# Reading a nanobody's interface with a Rha family regulator

A histidine at the end of a helix sits at the heart of this site, surrounded by the binder's side chains. It belongs to our target, a Rha family transcriptional regulator from Paenibacillus.

Target: MSNLNSKRPITAYGWAIKQRLAELHLDQKKFCELHDIPPYRLSNLIHGTRKADRYRRQVAELLNLPPS

Starting nanobody: QVQLVESGGGLVRTGGSLRLSCAASGSADEINGMKWYRQAPGLQREWIATIHRTKPPFYASSVEGRFTGSRENEETVYLYLNNLEPEDTAVYYCEVDAPNDDDFYWGQGTQVTVSS

Numbering runs sequentially along each chain, without an antibody scheme. Every complex here is a computed model, and every binding outcome is a prediction drawn from such models, not a measurement.

That histidine is target H35, met by binder K35, W47, T50 and F58. Beside it lies the acidic D36, while target R54, Y55 and Q58 face the binder's CDR3. Each step makes replacements in the incumbent, the best design so far, and is judged against it. Only improvements carry forward.

## The CDRs around target D36 and R54

Step 1. What happens with N32→D in CDR1, together with D103→N and F104→L in CDR3?

Prediction: binding is far weaker. In the incumbent, N32 grazes target D36, the D103 backbone hydrogen-bonds to target R54, and F104 rests against target R54, Y55 and Q58. The variant cannot be placed reliably. Losing the aromatic ring may matter, but this step cannot separate the replacements.

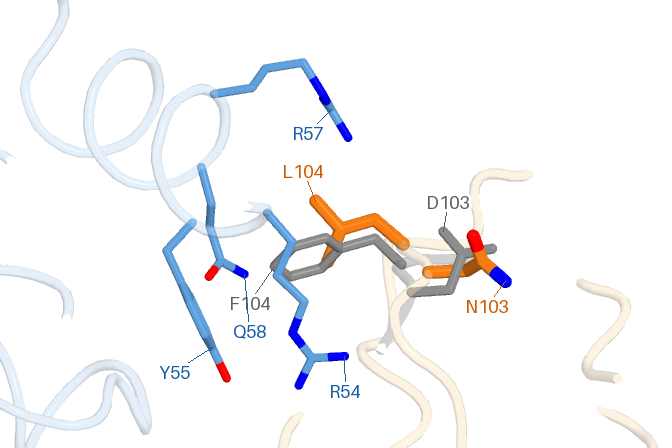
F104→L and D103→N, with old side chains gray, new ones orange, and target R54, Y55, R57 and Q58 blue. These views use one predicted model apiece and draw its polar contacts as dashes; some don't hold up in repeat predictions, and the text doesn't count them.

Step 2. How about a replacement in each CDR: G33→F, K55→Q and D97→H?

Prediction: the variant binds much worse, with no dependable pose. K55 had a salt bridge to target D36, and D97 had one to target R54, plus a hydrogen bond to target Y55. Those binder charges disappear, while phenylalanine adds bulk where glycine skimmed target D36. Any of these could contribute.

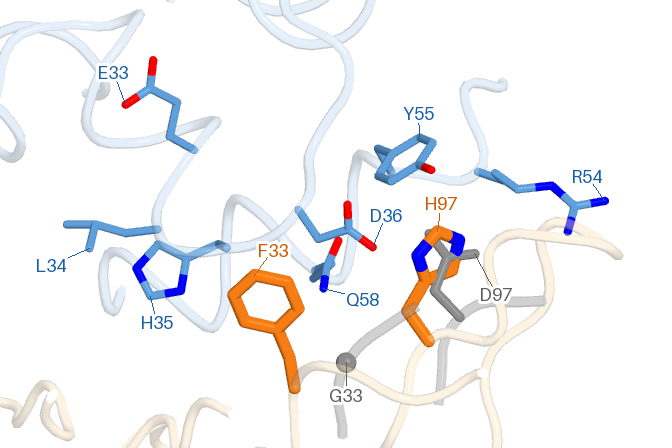
D97→H and G33→F beside target E33 to D36, R54, Y55 and Q58.

Step 3. What if G33→D, D102→E and D103→S rearrange the acids of CDR1 and CDR3?

Prediction: binding weakens greatly. No trustworthy complex emerges, so we reason from the incumbent. An aspartate at 33 might repel target D36, and the longer glutamate might disturb the salt bridge D102 makes with target R54.

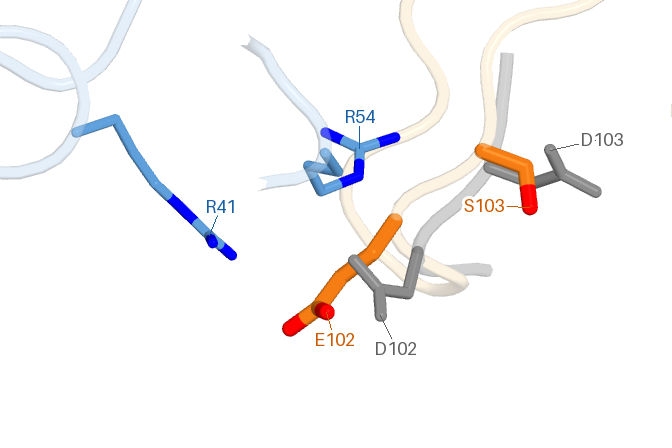
D102→E and D103→S, overlaid on the earlier pose, with target R41 and R54.

Step 4. Where do K55→E and F58→G in CDR2, with D102→L in CDR3, take us?

Prediction: to far weaker binding, and an uncertain pose. Glutamate reverses the charge that paired with target D36, glycine removes the ring lying against target L34 and H35, and leucine cannot form a salt bridge with target R54. Each is a plausible cost.

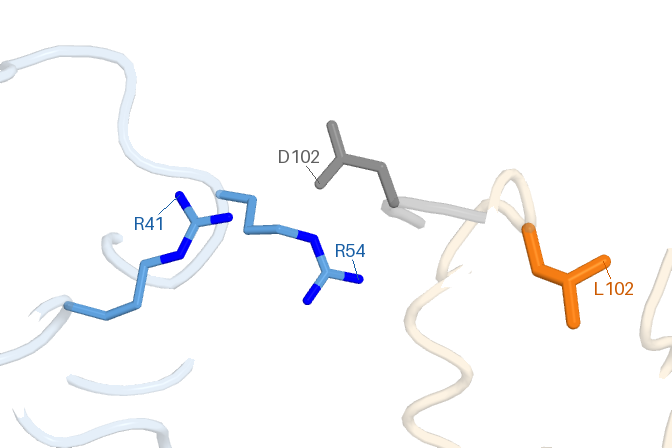
D102→L, overlaid on the earlier pose, near target R41 and R54.

## Individual positions in CDR3 and CDR2

Step 5. What does P99→Y do on its own in CDR3?

Prediction: this design binds worse. Proline only brushes target R54, yet the tyrosine variant has no reliable placement. The contacts do not explain this; perhaps proline's rigidity helps shape the loop.

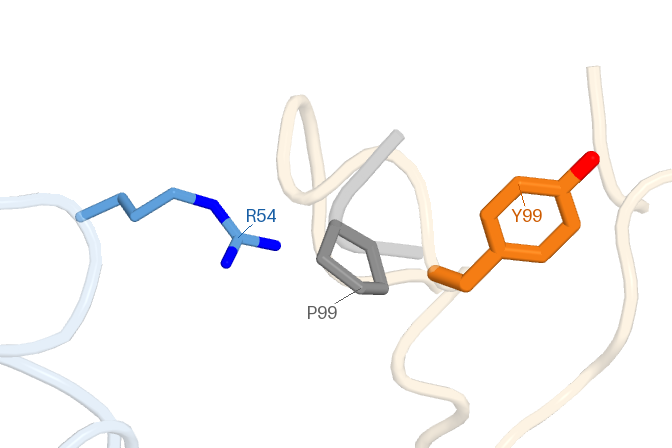
P99→Y next to target R54.

Step 6. How does a larger ring, F104→W, fare in CDR3?

Prediction: binding is weaker. Tryptophan keeps phenylalanine's packing against target R54, Y55 and Q58, and even adds a hydrogen bond to the R54 backbone. The contacts leave the loss unexplained, though the bigger ring may fit less comfortably.

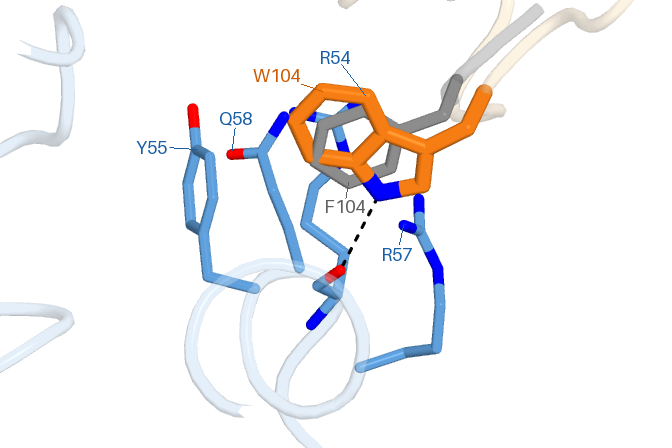
F104→W among target R54, Y55, R57 and Q58.

Step 7. And an acid at the same position, F104→E?

Prediction: it binds far worse, and its pose is unresolved. Although target R54 is positive, phenylalanine's role against it and target Y55 is packing. A flexible, charged side chain probably cannot stand in for that flat, nonpolar face.

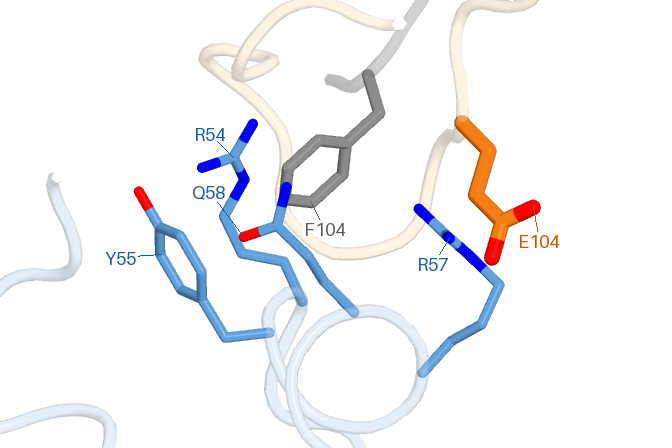
F104→E, overlaid on the earlier pose, with target R54, Y55, R57 and Q58.

Step 8. What follows from K55→S in CDR2?

Prediction: weaker binding, leaving the starting design as incumbent. Lysine pairs with target D36 and hydrogen-bonds to the backbone of target E33; serine makes no lasting contact, presumably lacking the reach and charge. Binder Q44 and W106 also lose their contacts with target L65 and R57, respectively.

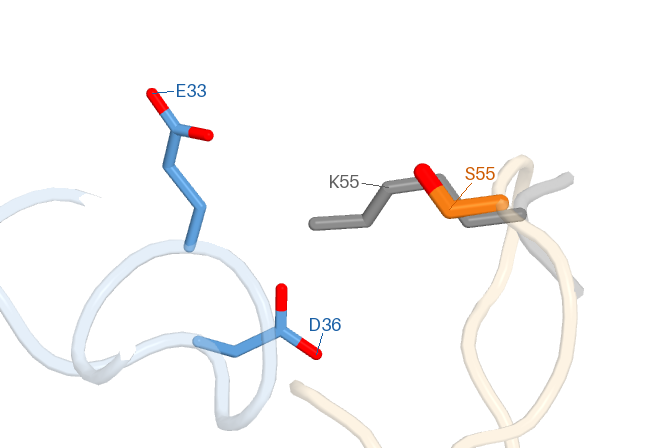
K55→S facing target E33 and D36.

## CDR1 and its neighbours along target E33 to P38

Step 9. What do we expect from N32→R in CDR1?

Prediction: binding is stronger, and R32 joins the incumbent. Where asparagine hardly reached target D36, arginine lies against target D36 and P38 and hydrogen-bonds to target Y55. Binder D102 also gains a salt bridge to target R41. These gains seem to outweigh bringing a positive charge near target R54.

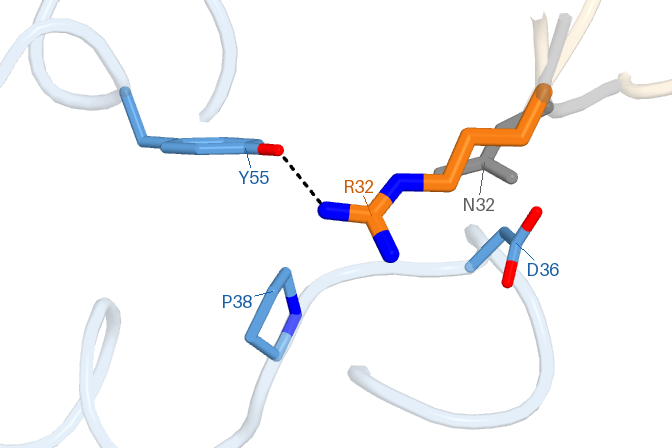
N32→R with target D36, P38 and Y55.

Step 10. How do G33→S, F58→Y and D103→Y, one in each CDR, act together?

Prediction: the design binds better, and all three carry forward. Serine nestles against target D36, hydrogen-bonding through both backbone and side chain where glycine made only glancing contact. Y58 keeps the packing against target L34 and H35. Position 103 scarcely meets target R54 before or after, though binder D102 now packs against that arginine. Serine offers a tempting explanation, but this step does not isolate it.

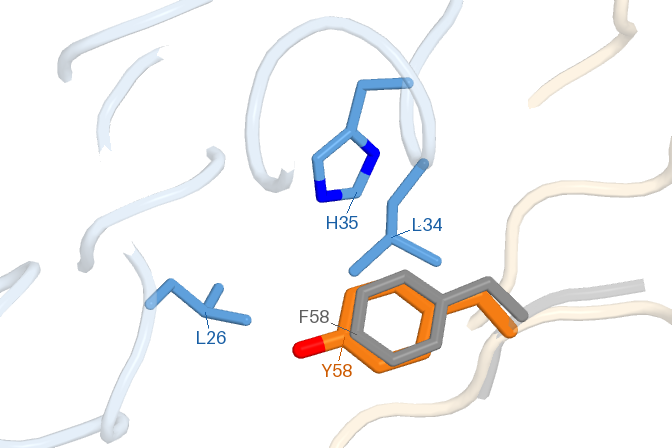
F58→Y beside target L26, L34 and H35.

Step 11. What if CDR2 receives H52→I, K55→N and Y58→L?

Prediction: binding becomes much weaker. H52 hydrogen-bonded to target D36 and the L34 backbone, whereas isoleucine merely leans on D36. N55 loses lysine's salt bridge and hydrogen bond, while L58 still meets target L34 and H35. Binder R32 gains a salt bridge to target D36, but binder S33 and D102 lose packing. The missing polar contacts in CDR2 are a likely cost.

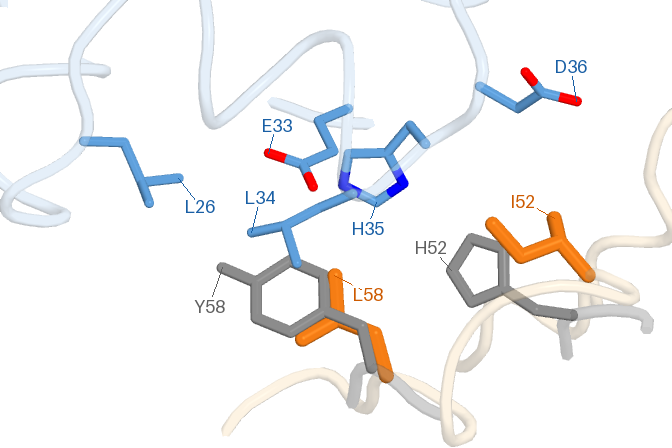
H52→I and Y58→L with target L26 and E33 to D36.

Step 12. How does CDR1 respond to S33→R?

Prediction: the variant binds far worse. Serine fits closely against target D36, while the arginine design has no credible pose. Opposite charges attract, but there is probably too little room for so long a side chain.

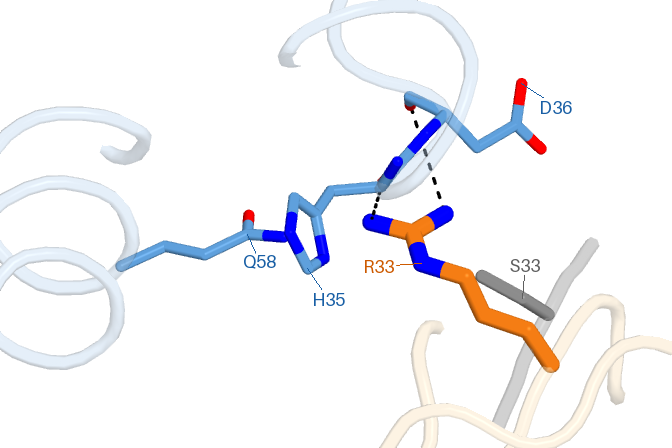
S33→R near target H35, D36 and Q58.

Step 13. What comes of R32→G and S33→N in CDR1, with P99→V in CDR3?

Prediction: a large drop in binding strength. Asparagine only skims target H35 and D36, without serine's hydrogen bonds. In the incumbent, R32 now just grazes target D36, as P99 does target R54, and their replacements make no steady contact. Binder D97 also loses its hydrogen bond to target Y55. We cannot apportion the loss.

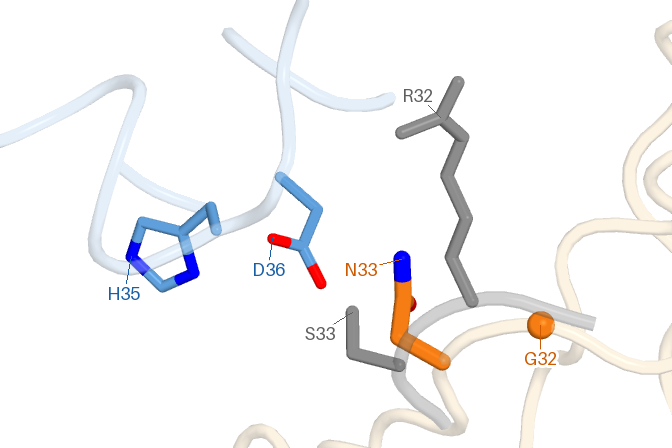
S33→N and R32→G beside target H35 and D36.

Step 14. What about S33→A, K55→Q and D97→N, spread across the CDRs?

Prediction: this combination binds worse. Alanine loses serine's hydrogen bonds, and Q55 trades lysine's contacts for a hydrogen bond to target K30. N97 leaves target R54 and Y55 to bond with target Q58 and the H35 and D36 backbone. Binder H52 changes partners too, suggesting a shifted interface whose new contacts may not repay the lost salt bridges.

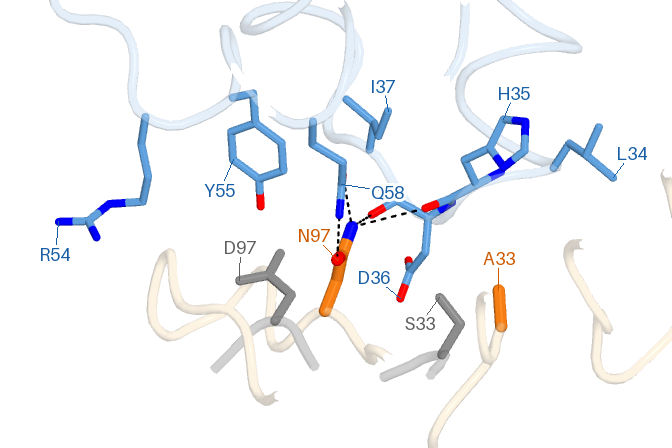
D97→N and S33→A with target L34 to I37, R54, Y55 and Q58.

Step 15. What does S33→P do alone in CDR1?

Prediction: binding is weaker. Proline has neither a hydroxyl nor a backbone NH to offer target D36, and it makes no persistent contact. Binder W106 also loses its packing against target R57. Alongside step 12, this suggests that position 33 suits a small hydrogen-bond donor.

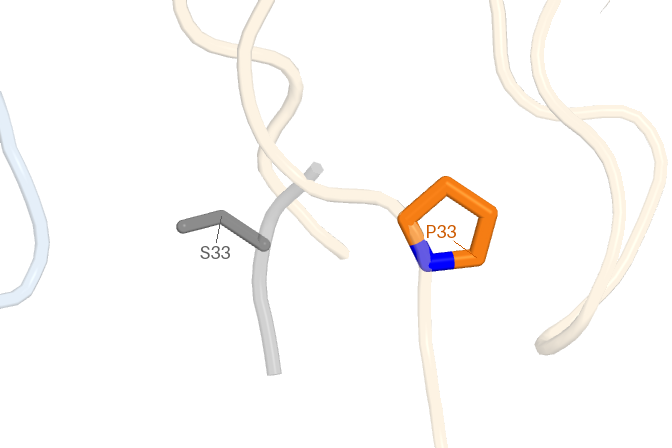
S33→P, with the old binder overlaid on the new pose and no target residue drawn.

## CDR3 against target R54, Y55 and Q58

Step 16. How does F104→L, part of step 1, behave by itself in this incumbent?

Prediction: it binds much worse. Leucine still meets target Y55 and Q58 but no longer packs against R54. Binder E95 and D97 lose their salt bridges to target R57 and R54, and gains such as D97 pairing with target R41 apparently fail to compensate. Phenylalanine may help hold this charged network in place.

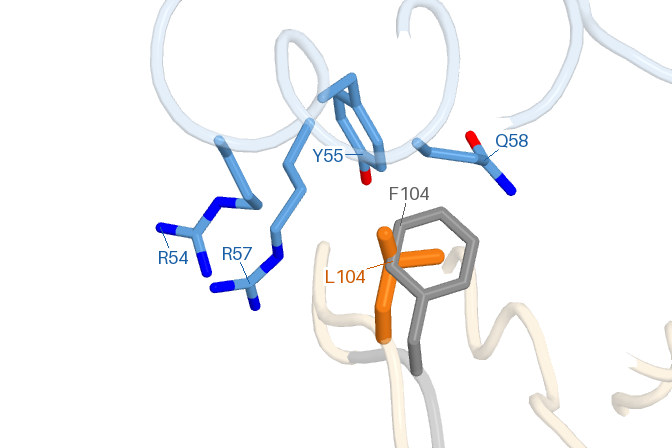
F104→L among target R54, Y55, R57 and Q58.

## The whole interface

The best design comes from step 10 and carries N32→R, G33→S, F58→Y and D103→Y. It is predicted to bind far better than the start, with moderate confidence in the modelled interface.

Final nanobody: QVQLVESGGGLVRTGGSLRLSCAASGSADEIRSMKWYRQAPGLQREWIATIHRTKPPYYASSVEGRFTGSRENEETVYLYLNNLEPEDTAVYYCEVDAPNDDYFYWGQGTQVTVSS

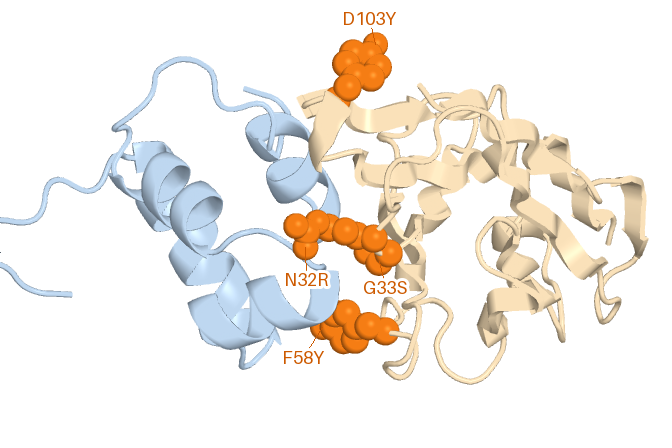
The final complex, with the target pale blue, the binder pale orange, and side chains that differ from the start as orange spheres.

So what does this target want? Around target D36, the predictions favor hydrogen-bond donors of suitable length: serine at binder position 33, histidine at 52 and a positive lysine at 55. Target H35 stays enclosed by binder K35, W47, T50 and an aromatic ring at 58, though the first three are untested. Arginine is favored over asparagine at 32, even though its direct contacts fade in the final model.

On the target's basic side, the favored designs keep acids at binder positions 95, 97 and 102, paired with target R57, R54 and R41. Phenylalanine at 104 is preferred to tryptophan, leucine or glutamate, and proline at 99 to tyrosine. The predictions argue against bulk or proline at 33, and against removing or reversing the charges that form these salt bridges.